# Reading a two-helix binder against Helicobacter GTP cyclohydrolase

The target is GTP cyclohydrolase from Helicobacter; the chain used here may be one domain of it.

Target sequence: MNKLFLIKITYIKPIEIVEKIRPMHRDYLKEGYKNKLLLLSGPHKEYNNKLGGIIIGKFKDMAQADNFAKNDPFYLNQTATYEIIEFEAVLFDNTLEKLFCNE

The binder is a minibinder of 65 residues, whose two helices lie against the target.

Starting binder sequence: SEELRRRLDRMEEQQAELLRRLLATGMGDPELKKEFRSMAREFVRLADEYMAEEEEEEEEEEEER

Predicted complex (target, then binder):
Amino acid sequence: MNKLFLIKITYIKPIEIVEKIRPMHRDYLKEGYKNKLLLLSGPHKEYNNKLGGIIIGKFKDMAQADNFAKNDPFYLNQTATYEIIEFEAVLFDNTLEKLFCNE
Amino acid sequence: SEELRRRLDRMEEQQAELLRRLLATGMGDPELKKEFRSMAREFVRLADEYMAEEEEEEEEEEEER
């Protein structure tokens, strides 16, 4: 049974450098969607004077989520830091049930 | 400098090609991973140098005003 994870990306390089790596980051994430690991992702608005992004995905365990994050071009080019939090979908819109409750 | 910017752009393109090849193997080719990590390390070094030059130029312009 795959579990839900929030991956919060915080940029640690100037935006000009982030923008150079972003196309590779997006290609990496597209592969994650093709492999049925990712459900939703995107850049977030400024928060605590930081920029970054959010990824929601389904992984077997924290080790798989961590490995996914550490193969991201942003990680490999030292462009961002990552926080990974497992969570449980307790309440959700009915249209999302298949995404969150599948084994 | 413009030369550093051009080098960064070329390295970005090279990394992107390596990534496409690596994704085609499901992230399973250790030699492609090693090559990608090496190129990323060099990119980081050049990006830090480029941004330091940009920061110095901005400070000099502000002091001259």

The site is built mainly from two target helices. One supplies Glu16, Ile17, Lys20, Ile21, Met24, Asp27, Tyr28 and Glu31; the other supplies Asn71, Pro73, Leu76 and Asn77. Loop residues Lys13, Pro14 and Gln78 complete it. Nonpolar patches therefore sit beside charged and polar groups, and a binder has to suit both.

Every structure and every effect on binding described here is computed by a structure prediction model, not measured in a laboratory. Each variant is compared with the incumbent, the best design so far.

## Around the target's Lys13 and Ile17

The binder's Ala47, on its second helix, packs on the target's Ile17. What does the replacement A47V do?

Prediction: the variant scores above the starting design and becomes the incumbent. Val47 touches Lys13 as well as Ile17. The binder's Arg5 gains a salt bridge with Glu16, while its Asp48 loses one with Lys13. A likely reason is that valine offers more nonpolar surface than alanine.

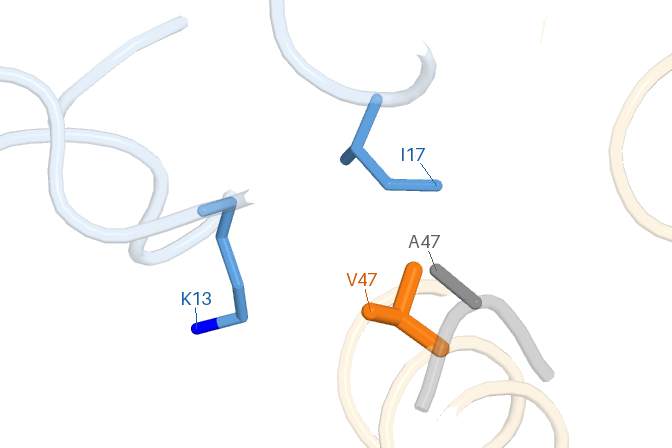
Close-up of A47V beside target residues Lys13 and Ile17, with the old side chain gray, the new one orange and the target's residues blue. The close-ups each come from a single predicted structure, whose polar contacts are dashed; the description keeps to bonds found in a majority of the models.

Val47 now packs on the target's Lys13 and Ile17. Would the longer methionine, V47M, serve better?

Prediction: it scores far below, and the incumbent stays. Met47 keeps Ile17 but exchanges Lys13 for Lys20. Two salt bridges to target lysines appear, from the binder's Glu12 and Asp48, yet Arg5 and Tyr50 both lose their bonds to Glu16. Perhaps methionine's extra length disturbs the neighboring contacts.

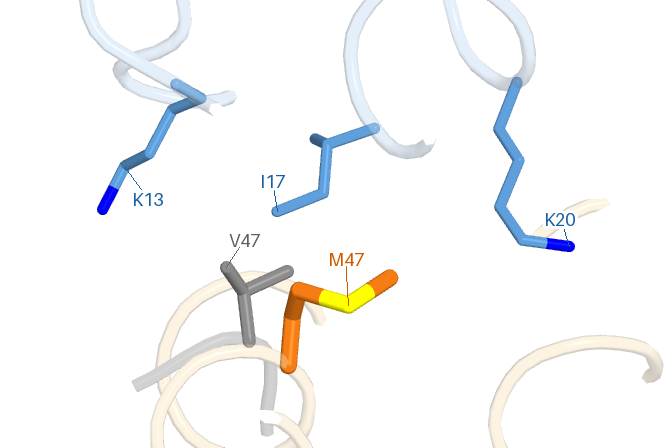
Close-up of V47M with target residues Lys13, Ile17 and Lys20.

Consider two aromatic replacements at once, Q15F and V47Y. The binder's Gln15, on the first helix, packs on the target's Met24 and hydrogen-bonds to Asn77; Val47 sits on Lys13 and Ile17. How does the pair fare?

Prediction: this variant scores far below the incumbent, which is kept. The model settles on no clear placement for either new side chain, so their contacts cannot be read. Both are bulkier than what they replace, which may be the trouble, but the pair does not show which one matters more.

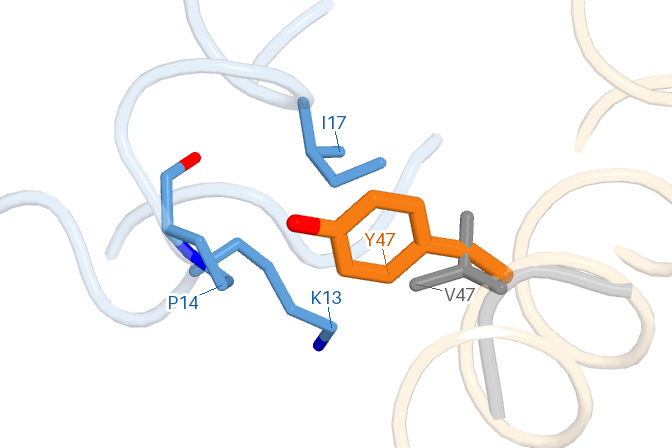
V47Y laid onto the earlier design's pose, with target residues Lys13, Pro14 and Ile17.

## Around the target's Met24, Tyr28 and Pro73

Leu19 on the binder's first helix packs on the target's Met24 and Pro73, and Phe43 on the second packs on Ile21 and Asn77. What follows from L19F together with F43K?

Prediction: far below the incumbent, which remains in place. Phe19 adds Tyr28 to its old contacts, but Lys43 hardly meets Ile21 or Asn77. Arg5 also loses its salt bridge with Glu16. A charged lysine probably suits nonpolar Ile21 less well than phenylalanine does, though the two replacements' effects cannot be separated.

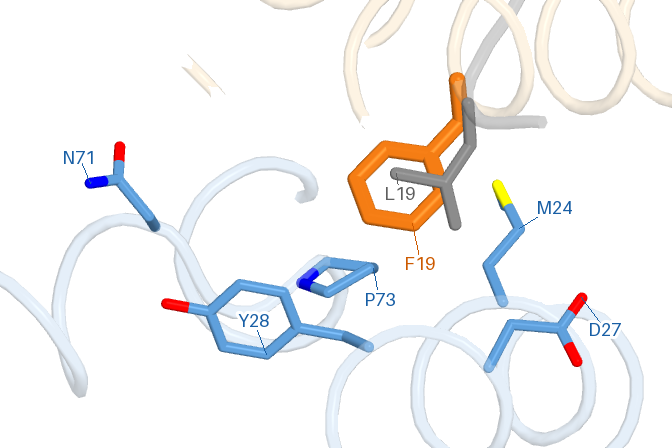
Close-up of L19F with target residues Met24, Asp27, Tyr28, Asn71 and Pro73.

The binder's Leu23 lies near the end of the first helix, against the target's Asp27, Tyr28 and Glu31. Can a tyrosine, L23Y, take its place?

Prediction: the variant scores far below, so Leu23 is retained. Tyr23 touches the same three target residues. The losses are next door: the binder's Leu19 leaves Pro73 and its Met27 leaves Asn71. One inference is that the larger ring crowds its surroundings.

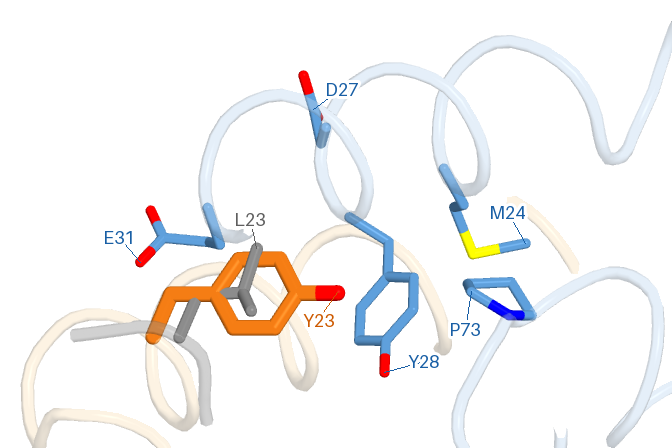
Close-up of L23Y with target residues Met24, Asp27, Tyr28, Glu31 and Pro73.

Phe36, on the binder's second helix, packs on the target's Met24, Pro73 and Leu76. Is the smaller valine of F36V enough there?

Prediction: it scores far below the incumbent, which carries on unchanged. Val36 has no clearly predicted position, so no new contacts can be listed. Valine is probably too small to cover the nonpolar surface that phenylalanine covers.

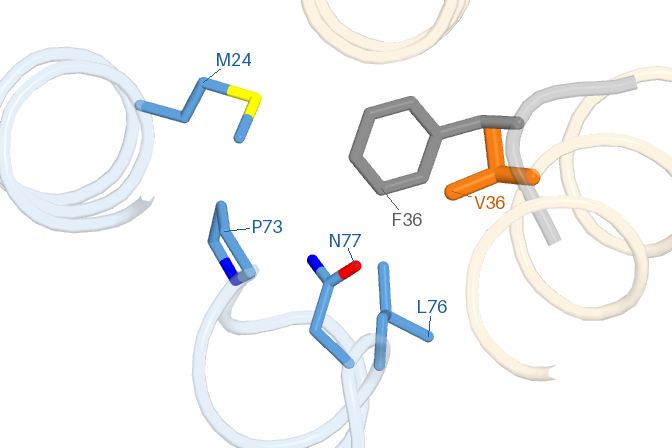
Close-up of F36V with target residues Met24, Pro73, Leu76 and Asn77.

## Along the target's Leu76, Asn77 and Gln78

The binder's Val44 packs on the target's Asn77 and Gln78, while Val47 packs on Lys13 and Ile17. What happens when V44T and V47M are made together?

Prediction: far below again, with no change of incumbent. The side chain of Thr44 hydrogen-bonds to the backbone of Asn77 and still packs on Gln78. Met47 moves to Ile17 and Lys20, and the same bonds to Glu16 disappear as with V47M alone. Since that single replacement already scores far below, the share due to threonine stays unknown.

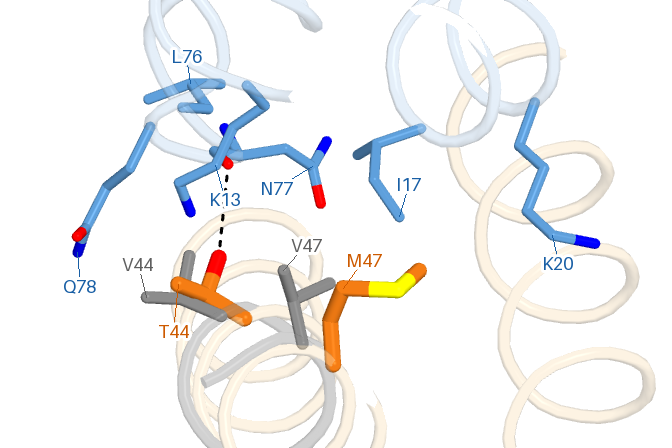
Close-up of V44T and V47M with target residues Lys13, Ile17, Lys20, Leu76, Asn77 and Gln78.

Gln15 of the binder packs on the target's Met24 and hydrogen-bonds to Asn77. What if it becomes a leucine of similar size, Q15L?

Prediction: the score falls far below the incumbent, and glutamine is kept. The model finds no definite place for Leu15. A plausible reading is that a purely nonpolar side chain fits poorly beside polar Asn77.

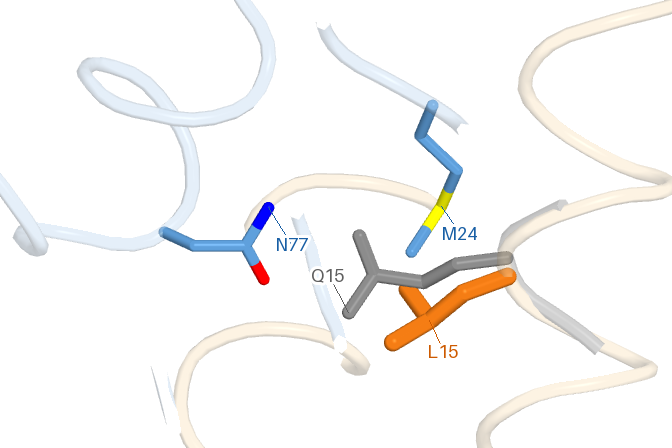
Close-up of Q15L with target residues Met24 and Asn77.

Two positions on the second helix change together in F36I and V44Y. Phe36 covers the target's Met24, Pro73 and Leu76; Val44 packs on Asn77 and Gln78. Does this combination hold up?

Prediction: no; it scores far below, and the incumbent stands. Neither Ile36 nor Tyr44 receives a clear position. Isoleucine, like valine, lacks the aromatic ring of phenylalanine, which may matter, but the effect of Tyr44 is not isolated.

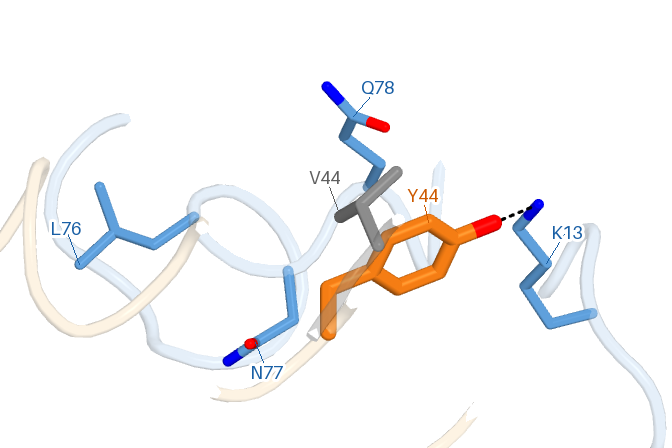
Close-up of V44Y with target residues Lys13, Leu76, Asn77 and Gln78.

## From the target's Pro14 back to Leu76

Met51, toward the far end of the binder's second helix, packs on the target's Lys13 and Pro14. How does tyrosine compare, in M51Y?

Prediction: it scores about level with the incumbent, which is retained. Tyr51 packs on Pro14 and Ile17 and hydrogen-bonds to Glu16, but neighboring Tyr50 gives up its own contacts with Glu16. The gain and the loss may roughly cancel.

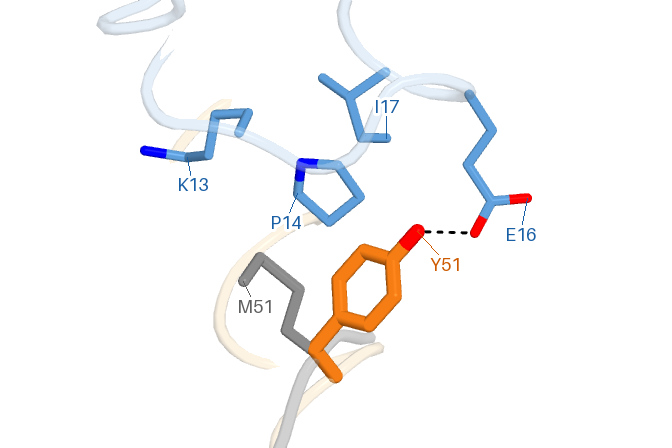
Close-up of M51Y with target residues Lys13, Pro14, Glu16 and Ile17.

Return to the binder's Leu23, packed on the target's Asp27, Tyr28 and Glu31. L23F brings in a ring without a hydroxyl group. Is that any different from tyrosine?

Prediction: hardly; the variant scores far below, and leucine remains. Phe23 keeps all three contacts, yet Leu19 again loses Pro73 and Met27 again loses Asn71. The hydroxyl is therefore unlikely to be the main problem, and the bulk of the ring is the likelier one.

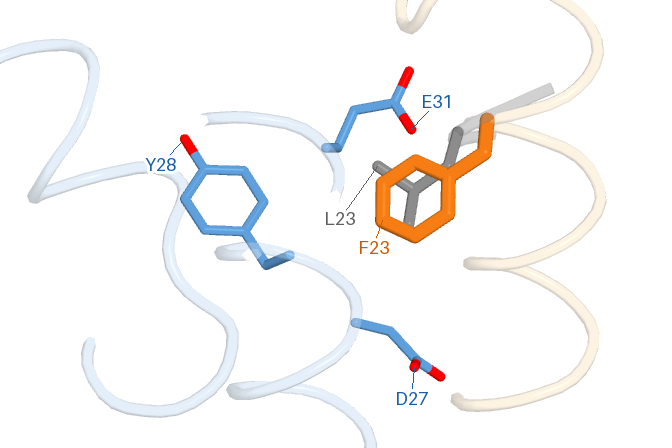
Close-up of L23F with target residues Asp27, Tyr28 and Glu31.

The binder's Leu19 bridges the target's Met24 and Pro73. Can L19V, a slightly smaller nonpolar replacement, do the same work?

Prediction: it scores far below the incumbent, which is not replaced. Val19 holds on to Met24 but no longer meets Pro73, and the binder's Phe36 loses Met24. Glu12 gains a salt bridge with Lys20, without rescuing the score. The shorter side chain probably leaves nonpolar surface uncovered.

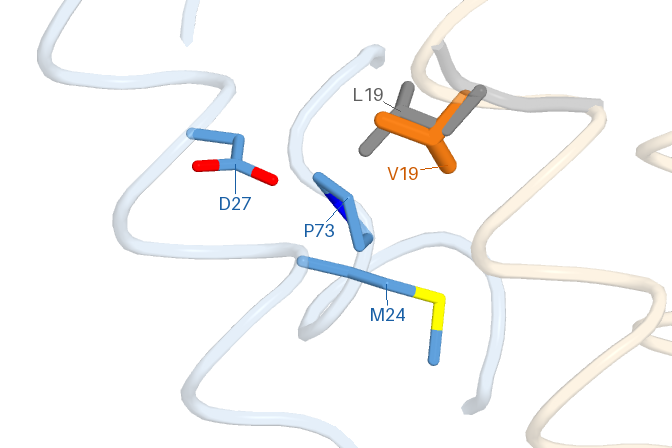
Close-up of L19V with target residues Met24, Asp27 and Pro73.

Small Ala40, on the binder's second helix, packs on the target's Leu76 and Asn77. What does the larger, more polar histidine of A40H bring?

Prediction: a score far below, so alanine stays. His40 has no well-defined predicted position. The likely cause is size: a spot that suits alanine may have no room for a ring.

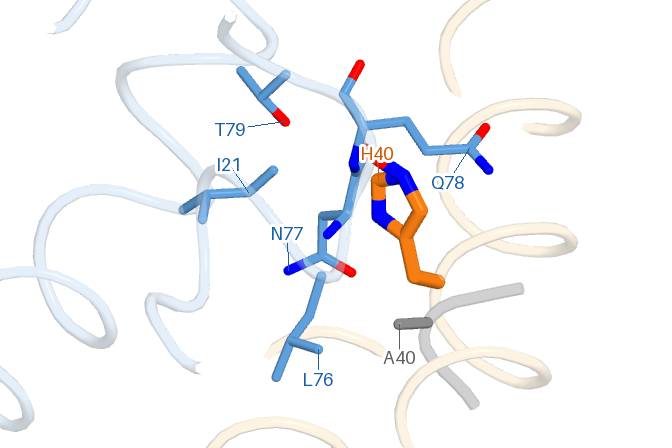
Close-up of A40H with target residues Ile21, Leu76, Asn77, Gln78 and Thr79.

## Both helices against the target's Lys20 and Asn77

Two replacements are paired: V44A, where valine packs on the target's Asn77 and Gln78, and M51I, where methionine packs on Lys13 and Pro14. Which way does the score move?

Prediction: this variant scores above the incumbent and takes its place. Ala44 touches only Gln78, and Ile51 only Pro14. Elsewhere, the binder's Glu12 forms a salt bridge with Lys20 and Asp48 forms one with Lys13. These opposite-charge pairs may outweigh the lost packing, but neither replacement can be credited alone.

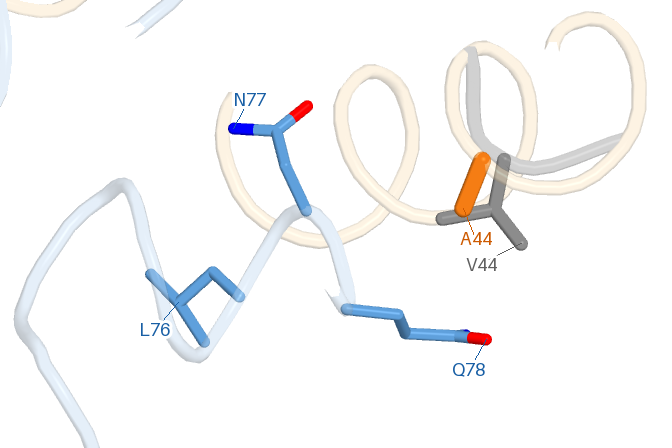
Close-up of V44A with target residues Leu76, Asn77 and Gln78.

The binder's Glu12 now both packs on the target's Lys20 and forms a salt bridge with it. What does E12V, which removes the charge, do?

Prediction: it scores above the incumbent and is carried forward. Val12 still packs on Lys20, but the salt bridge is gone. The contacts listed do not explain this gain. At most, they suggest that packing matters more than charge at this position, where the binder's Asp9 still pairs with the same lysine.

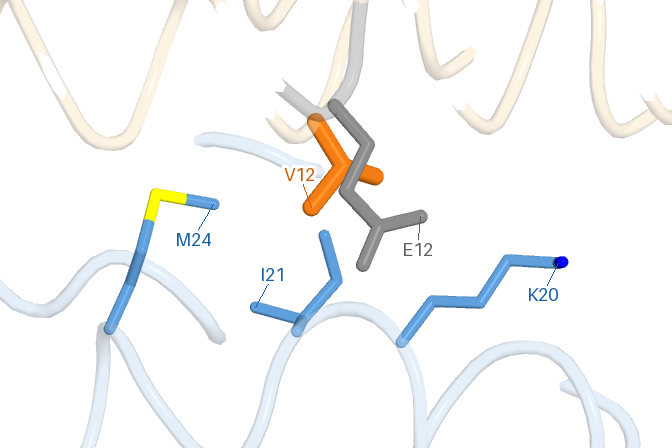
Close-up of E12V with target residues Lys20, Ile21 and Met24.

Gln14 on the binder's first helix has no steady contact with the target. Does adding a positive charge, Q14K, matter?

Prediction: the variant scores about the same, and the incumbent is kept. Lys14 makes no steady contact either, which fits the lack of effect.

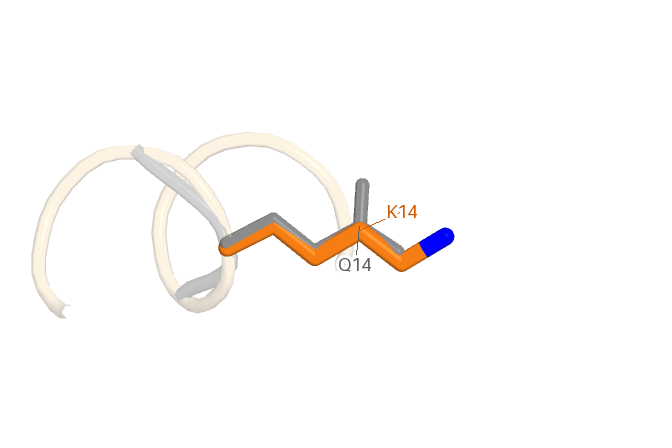
Close-up of Q14K, with no target residue close enough to be drawn.

Once more at the binder's Gln15, on the target's Met24 and Asn77: what if the side chain is small but still polar, as in Q15S?

Prediction: it scores level with the incumbent, which stays. Ser15 packs on Met24 but loses the hydrogen bond to Asn77. That bond therefore seems to add little by itself, while a small polar side chain appears acceptable here.

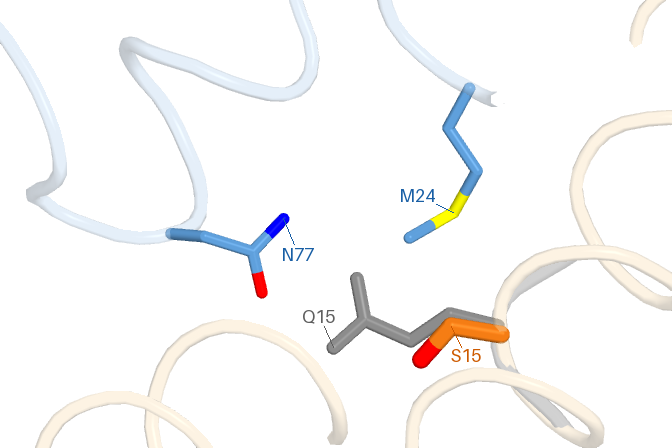
Close-up of Q15S with target residues Met24 and Asn77.

Histidine enters twice in L23H and A40H. Leu23 packs on the target's Asp27, Tyr28 and Glu31, and Ala40 on Leu76 and Asn77. Do the two rings help?

Prediction: they do not; the score is far below, and the incumbent is unchanged. His23 reaches only Glu31. His40 keeps its contacts and adds a hydrogen bond to Asn77, but the binder's Met27 loses Tyr28 and Asn71. Polar histidine probably replaces leucine's packing poorly, though the shares of the two replacements remain mixed.

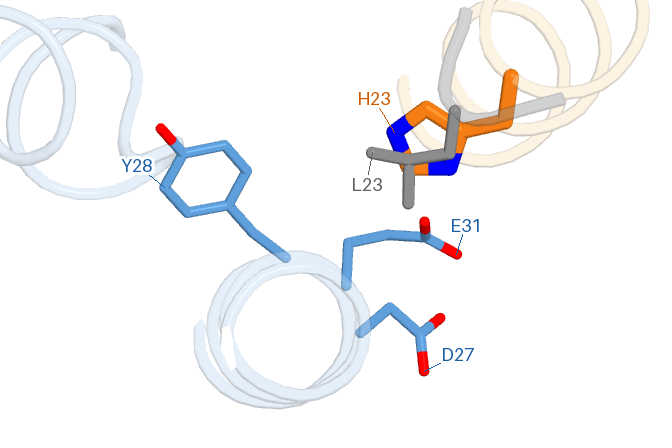
Close-up of L23H with target residues Asp27, Tyr28 and Glu31.

Finally, take two modest replacements, Q15N and V47I. Gln15 meets the target's Met24 and Asn77; Val47 meets Lys13 and Ile17. Are they as mild as they look?

Prediction: the pair scores far below, and the incumbent holds. Asn15 keeps only Met24, and Ile47 keeps both of its contacts. The binder's Phe36, however, loses Met24 and Pro73, and Met27 loses Asn71. The direct contacts do not explain so large a drop, nor which replacement causes it.

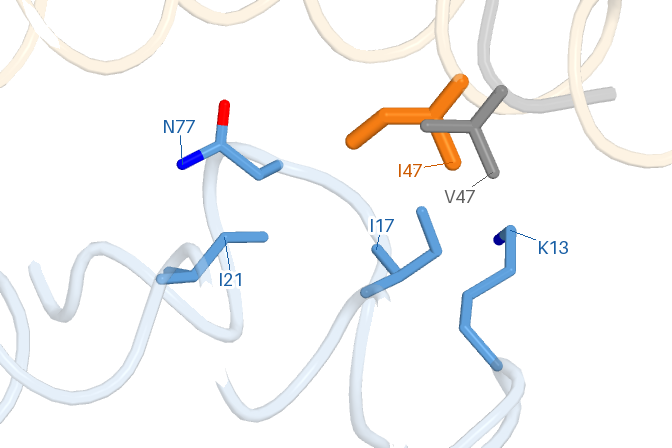
Close-up of V47I with target residues Lys13, Ile17, Ile21 and Asn77.

## The best design as a whole

The best design is the E12V variant, which also carries A47V, V44A and M51I. It scores far above the starting design.

Best binder sequence: SEELRRRLDRMVEQQAELLRRLLATGMGDPELKKEFRSMAREFARLVDEYIAEEEEEEEEEEEER

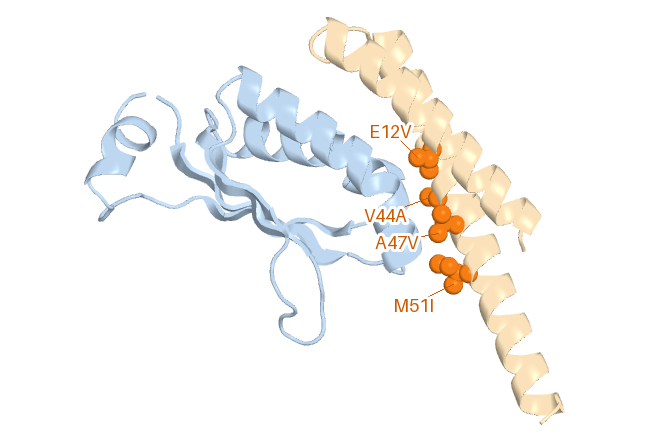
The whole final complex, with the target pale blue, the binder pale orange, and the side chains that differ from the start shown as orange spheres.

## What this target wants from a binder

The predictions favor a nonpolar core on the binder made of Leu19, Leu23 and Phe36, set against the target's Met24, Asp27, Tyr28, Glu31, Pro73 and Leu76. Leucine is favored at 19 over valine, and at 23 over either phenylalanine or tyrosine. At 36, phenylalanine is favored over valine, and isoleucine does no better in company with another replacement. Phe43 fits the same pattern beside Ile17 and Ile21, but its only test, as lysine, is mixed with another change.

Size needs care on the second helix. Ala40 should stay small beside Leu76 and Asn77. At 47, facing Lys13 and Ile17, valine is favored over both alanine and methionine; isoleucine and tyrosine appear only in losing pairs. Alanine at 44 and isoleucine at 51 are favored together, with their separate merits unknown, and tyrosine at 51 roughly matches methionine.

Toward Lys20, the predictions favor valine at 12, with Asp9 supplying the negative charge. Arg5 and Tyr50 engage Glu16, and Asp48 pairs with Lys13, though none of these residues is tested directly. At 15, glutamine or serine serves, while leucine should be avoided. Position 14 appears free to vary, at least to lysine.

The broad caution is to avoid rings where leucine or alanine fits, and not to judge a replacement by its own contacts alone: several poor variants keep theirs while their neighbors lose hold.